Designing a minibinder for 3-dehydroquinate dehydratase

The target is 3-dehydroquinate dehydratase from Bacteroidota, an enzyme of the shikimate pathway. The site is a helical surface with exposed aromatic and aliphatic side chains, mixed with charged residues and flanked by loops. The binder is a helical protein of 92 residues.

Target sequence: MSEKRFHIAIVNGPNLNLLGKREPEIYGTMPFEEYLPMLRSKYEDIEIDYYQSNHEGDLIDYLQQTDEREEVVGIVLNAGGYTHTSIALRDTVAAISKRVIEVHISDPRKRESFRAISYLSDVVAATFSGYLLLGYDMGIDYLLFSDRK

Starting binder sequence: ESKLEKLFEAAEDNPELMEIVLAFLKAVRLLGSEISKHLQEEVYDKMREYGFSEEEVEEVKKMFEKLEKTPEEERPSIAIDFLMDMVKEALQ

Predicted complex (target, then binder):
Amino acid sequence: MSEKRFHIAIVNGPNLNLLGKREPEIYGTMPFEEYLPMLRSKYEDIEIDYYQSNHEGDLIDYLQQTDEREEVVGIVLNAGGYTHTSIALRDTVAAISKRVIEVHISDPRKRESFRAISYLSDVVAATFSGYLLLGYDMGIDYLLFSDRK
Amino acid sequence: ESKLEKLFEAAEDNPELMEIVLAFLKAVRLLGSEISKHLQEEVYDKMREYGFSEEEVEEVKKMFEKLEKTPEEERPSIAIDFLMDMVKEALQ
Repeated sequence: MSEKRFHIAIVNGPNLNLLGKREPEIYGTMPFEEYLPMLRSKYEDIEIDYYQSNHEGDLIDYLQQTDEREEVVGIVLNAGGYTHTSIALRDTVAAISKRVIEVHISDPRKRESFRAISYLSDVVAATFSGYLLLGYDMGIDYLLFSDRK
Repeated sequence: ESKLEKLFEAAEDNPELMEIVLAFLKAVRLLGSEISKHLQEEVYDKMREYGFSEEEVEEVKKMFEKLEKTPEEERPSIAIDFLMDMVKEALQ
């Protein structure tokens, strides 16, 4: 069986299921459901798990459950708007043992002023913002090439 | 800040150069496979589209050969250092 592969979990927060449908100048034109197969083909030696939810509690529960899975190398998280508002999600990221890489499609510092603050930035291992979908590739590569924490 | 983060910062304002960096790293992870051979060709094609010389492409070919003979645990550091030099030279 070829099921002994390591996993990386991608976790997308609120409204990221709308990628490619709204504000293409900010988010690009490709839905994440089209990008995910491309990521899987680029990283065929690992398993990419995907979870999206608009609900804060769902994201918290998923992160905690994922932290218990020994096969998971790390987590790439785009928390959407919760980046700027959720102390609860921040506390979850701080409490779990798996490395979390924060990604943003656009650079939130170049948008509304209330997006300048990330509650996640000082509890994640790295942050990649403004690279559109390539930020996910960068997060995965960070976990795979920077395997010492 | 890790060496990988510094590499990404060096290329951050140049999407085409970032794509070369990412393709290179993926090819290194899979060295020895048919998929890596395809990714290496993608690296060379992207380098040519960006404007790298054939001498620079040949240096990358030699680096993939060197890395294949290098223990797996040492490959990331060597690859990142090589890519950092390549990115800095391209942006001069």

Nothing here has been measured: every structure and every effect on binding is a computed prediction.

Trial 1. The Glu19Trp variant will presumably bind far more weakly than the starting design. Glu19, in the binder's second helix, only grazes the target's Leu134, and with tryptophan there the binder has no reliable placement. A large ring may be hard to accommodate here, though such a light contact does little to explain the loss. Glu19 stays.

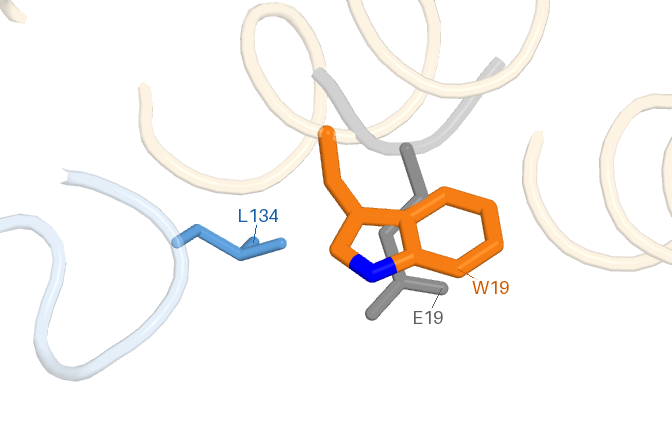
Glu19Trp beside the target's Leu134, with the old side chain in gray, the new one in orange and the target in blue. Here and below, any dashes link polar atoms that lie close in one sampled model; the description keeps to bonds found in a majority of the models.

Trial 2. Applied together, Glu12Phe and Glu19Ile are predicted to be detrimental to binding. In the starting binder, Glu12 hydrogen-bonds to the target's Tyr131 and rests against it, while Glu19 brushes the target's Leu134. The variant cannot be positioned with confidence. Phenylalanine lacks glutamate's hydrogen-bonding group, but either change could be responsible, and both are dropped.

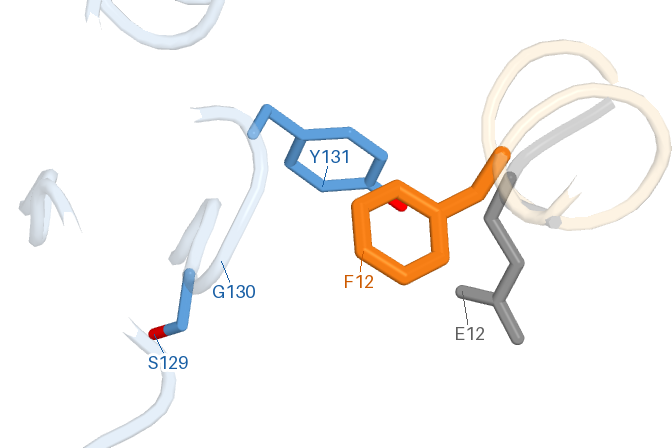
Glu12Phe, overlaid on the earlier design's pose, near the target's Ser129, Gly130 and Tyr131.

Trial 3. Leu4Ile improves predicted binding. Leucine at this spot in the binder's first helix lies against the target's Tyr142, whereas isoleucine reaches both Tyr142 and Phe145. The two side chains are the same size, so branching closer to the backbone probably makes a better fit with this pair of rings. The variant becomes the best design so far.

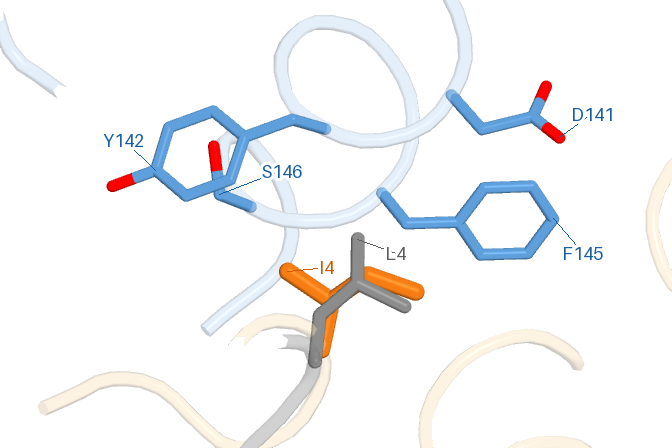
Leu4Ile among the target's Asp141, Tyr142, Phe145 and Ser146.

Trial 4. The variant with Phe8Asp and Arg29Tyr is expected to bind far more weakly than the best design so far. The binder's Phe8 sits on the target's Phe128 and Met138, and its Arg29 forms a salt bridge with the target's Asp45 while lying along Leu144 and Phe145. No dependable complex emerges for the variant. Putting a charge on a greasy patch and removing a salt bridge could each be costly, and neither change is kept.

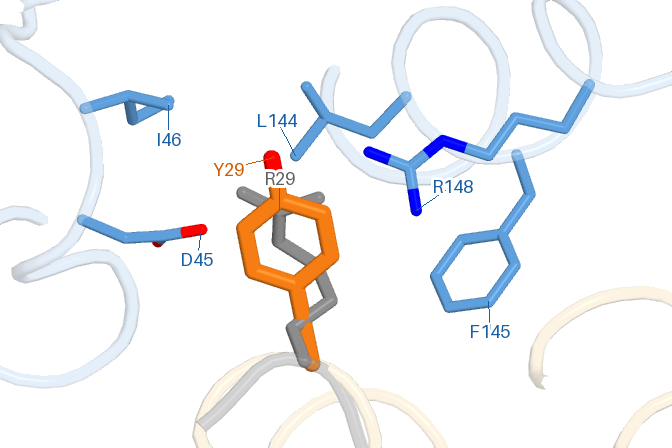
Arg29Tyr, overlaid on the earlier design's pose, with the target's Asp45, Leu144 and Phe145.

Trial 5. Ser2Pro is predicted to be beneficial for binding. Serine, in the loop at the binder's N-terminus, hardly reaches the target's Tyr142, while proline nestles against both Tyr142 and Ser146. Its ring offers a compact nonpolar surface and may also steady the end of the chain. Pro2 joins Ile4 in the best design so far.

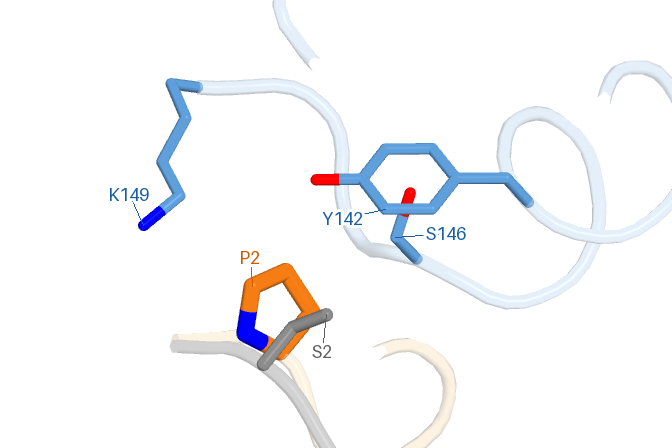
Ser2Pro near the target's Tyr142, Ser146 and Lys149.

Trial 6. Phe8Met with Ile35Leu greatly weakens modelled binding. The binder sits differently: its residue 8 leaves the target's Phe128 and Met138 for Phe145, and its residue 35 leaves the target's Glu44 for Leu134. The flat ring of Phe8 may help fix the original orientation, but the two changes cannot be separated. Both are discarded.

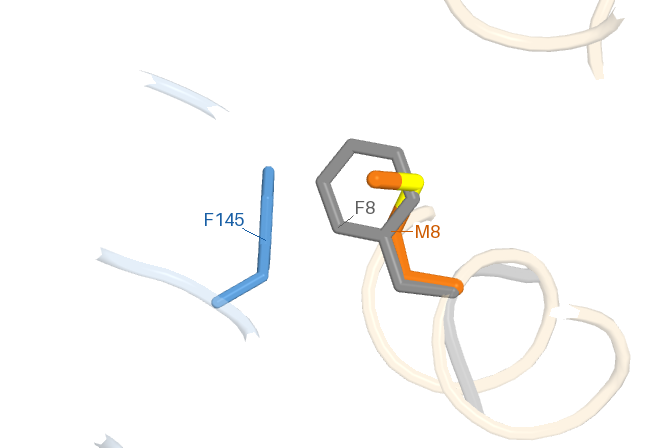
Phe8Met beside the target's Phe145, with the old binder overlaid on the new pose.

Trial 7. The variant with Leu30Met and Glu68Ala is expected to bind on par with the best design so far. Methionine leans on the target's Asp45 as leucine does, and position 68, in the binder's fourth helix, has no lasting contact with the target either way. The interface appears to gain nothing, and neither change is adopted.

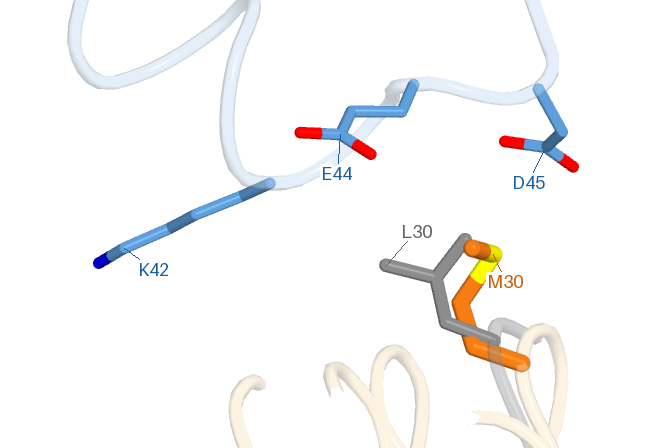
Leu30Met near the target's Lys42, Glu44 and Asp45.

Trial 8. Applied to this binder, Glu5Ala and Glu12Lys are predicted to help binding. Glu5 hydrogen-bonds to the target's Tyr142 and presses against it, whereas alanine only skims it. The binder's residue 12 keeps a backbone hydrogen bond to the target's Tyr131. These contacts do not explain the gain. A less negative binder may suit a site with several acidic residues, though neither change can be credited alone. Both are carried forward.

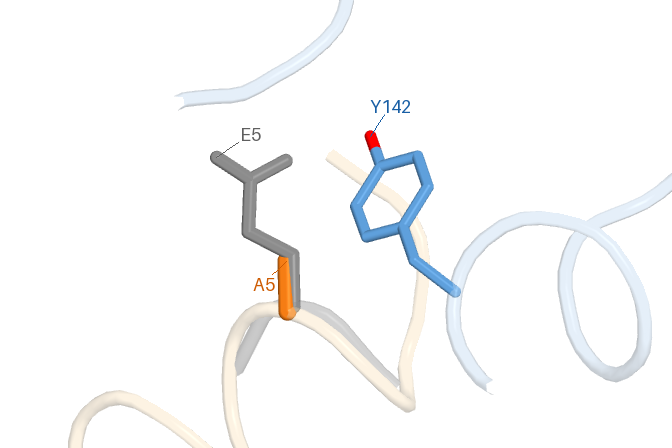
Glu5Ala beside the target's Tyr142.

Trial 9. Ile35Arg has essentially no effect on predicted binding. Isoleucine, in the binder's third helix, rests on the target's Glu44. Arginine keeps that contact, adds a salt bridge to it, and hydrogen-bonds to the side chain and backbone of the target's Ser41. Meanwhile, the binder's Glu19 loses its contact with the target's Leu134. That loss, or the cost of stripping water from a charged group, may cancel the new bonds. Ile35 stays.

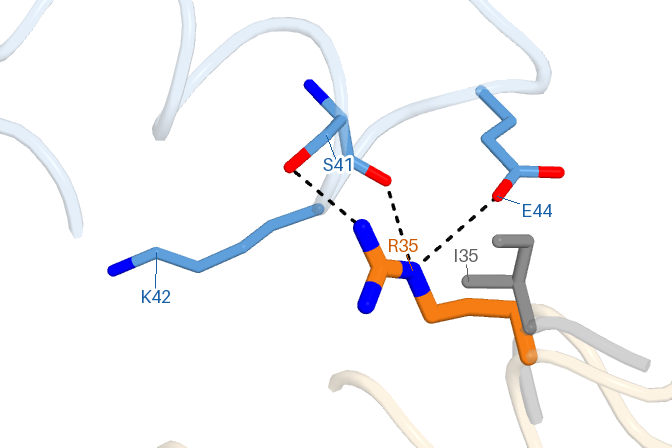
Ile35Arg with the target's Ser41, Lys42 and Glu44.

Trial 10. The Glu59Asp variant will presumably bind about as well as the best design so far. The change shortens a side chain in the binder's fourth helix while preserving its charge, and neither version steadily touches the target. The binder's Pro2 slips off the target's Tyr142 at no evident cost. Glu59 is retained.

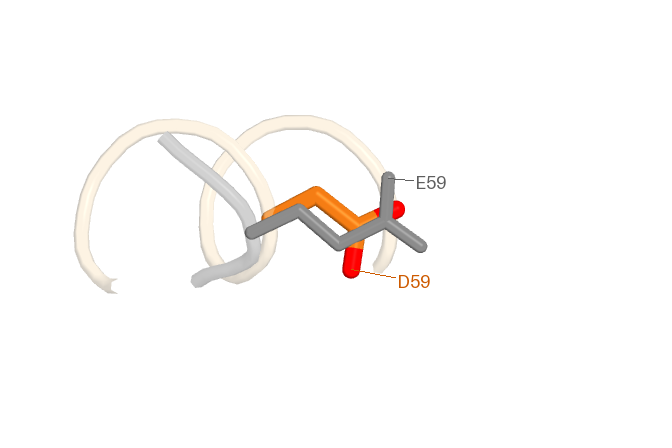
Glu59Asp, with no target residue near enough to be drawn.

Trial 11. Ile4Glu is predicted to be highly detrimental to binding. Ile4 now fits against the target's Asp141, Tyr142 and Phe145, and with glutamate the binder finds no convincing position. A carboxylate is probably a poor match for two aromatic rings and a neighboring negative charge, a setting that accepts the nonpolar leucine and isoleucine. Ile4 remains.

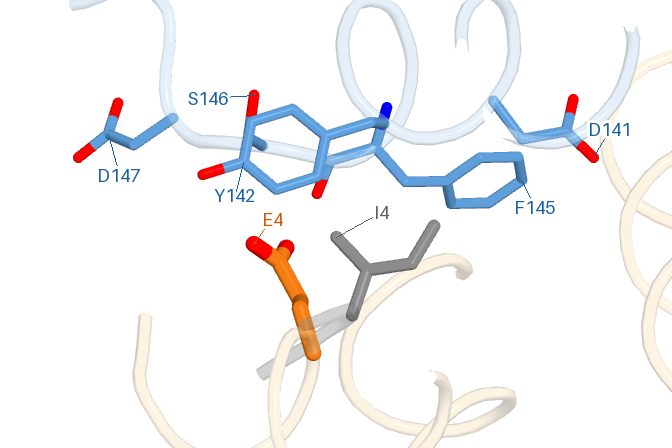
Ile4Glu, overlaid on the earlier design's pose, among the target's Asp141, Tyr142 and Phe145.

Trial 12. Lys26Arg with Ile35Arg leaves computed binding about the same. The binder's Lys26 forms salt bridges with the target's Asp137 and Asp141 and a hydrogen bond with its Tyr43. Arg26 loses these and sits close to the like charge of the target's Lys42, while Arg35 again bonds to the target's Ser41 and Glu44. Since Ile35Arg alone is neutral, the lysine's bonds may matter less than they appear to, at least with Arg35 present. Neither change is kept.

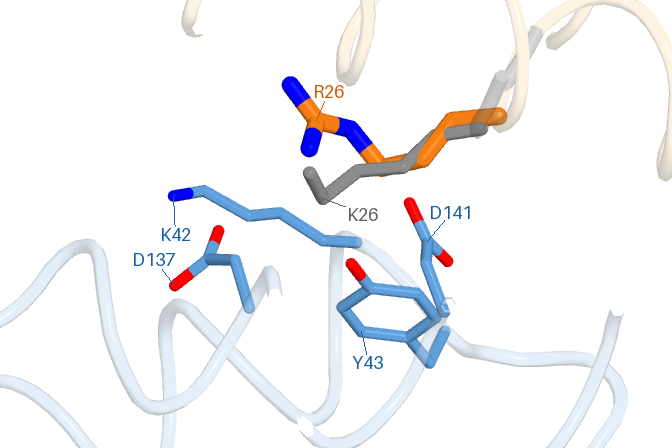
Lys26Arg among the target's Lys42, Tyr43, Asp137 and Asp141.

Trial 13. The Arg29Ser variant is expected to show far weaker binding than the best design so far. Arginine pairs its charged tip with the target's Asp45 and stretches along Leu144 and Phe145. With serine, the binder's placement becomes uncertain. A short, neutral side chain can probably do neither job, and this single change shows the position's importance more clearly than trial 4. Arg29 stays.

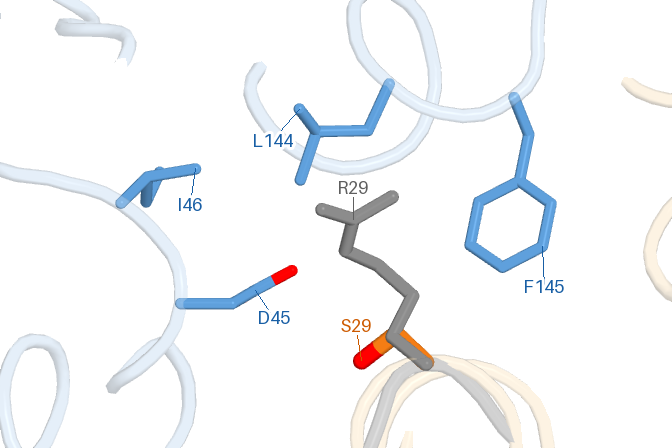
Arg29Ser, overlaid on the earlier design's pose, near the target's Asp45, Ile46, Leu144 and Phe145.

Trial 14. Pro2Leu is predicted to be detrimental to binding. Leucine touches the target's Tyr142 and Ser146 just as proline does, but the binder's Ile4 loses contact with the target's Asp141. Proline outperforms both serine and leucine, which suggests that its rigid shape counts for more than greasiness alone. Pro2 is retained.

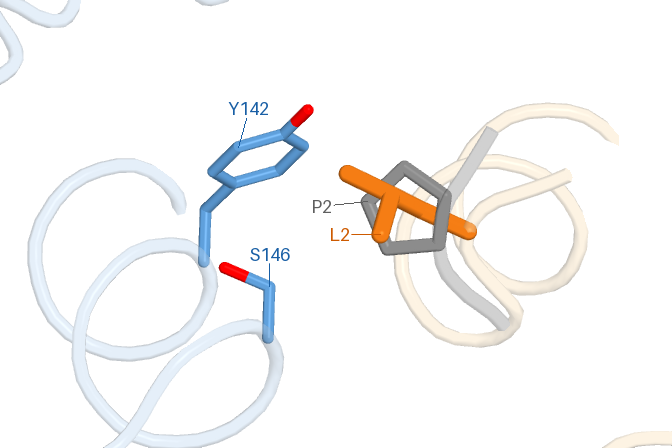
Pro2Leu beside the target's Tyr142 and Ser146.

Trial 15. Leu25Phe sharply weakens predicted binding. Either side chain reaches from the binder's second helix to the target's Asp141 and Phe145. With phenylalanine, however, the binder's Lys26 no longer lies against the target's Asp137, and its Ile35 parts from the target's Glu44. The larger ring may prop the two surfaces apart. Leu25 stays.

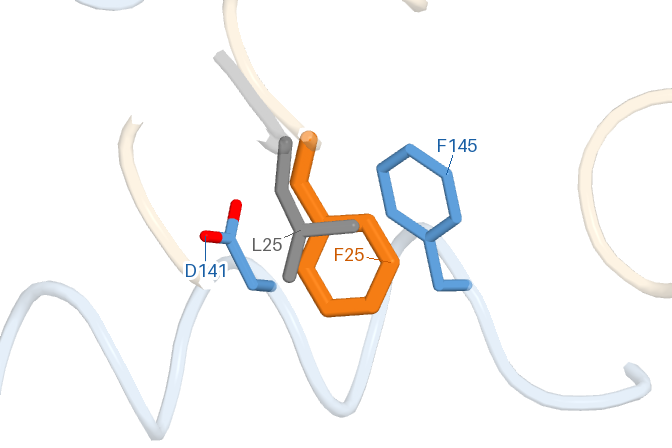
Leu25Phe beside the target's Asp141 and Phe145.

The best design overall comes from trial 8 and carries Ser2Pro, Leu4Ile, Glu5Ala and Glu12Lys. It is predicted to bind far better than the starting design, and its interface is modelled with confidence.

Final binder sequence: EPKIAKLFEAAKDNPELMEIVLAFLKAVRLLGSEISKHLQEEVYDKMREYGFSEEEVEEVKKMFEKLEKTPEEERPSIAIDFLMDMVKEALQ

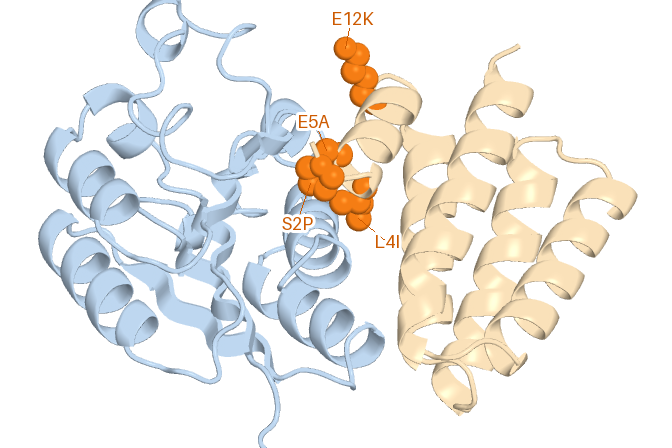
The whole final complex, with the target in pale blue, the binder in pale orange and the side chains that differ from the start as orange spheres.

So what does this target want? The predictions favor closely fitted nonpolar side chains around its Tyr142 and Phe145: proline at binder position 2, isoleucine at 4 and leucine at 25. They also favor arginine at 29, which links the target's Asp45 to its Leu144 and Phe145. Phenylalanine at 8, covering the target's Phe128 and Met138, looks worth keeping, as do alanine at 5 and lysine at 12, although that evidence comes from paired changes. Binder positions 26, 30 and 35 tolerate some variation, and extra polar bonds at 35 bring no predicted gain.

The predictions argue against a negative charge at binder position 4, a short side chain such as serine at 29, and bulky aromatic rings at 19 or 25.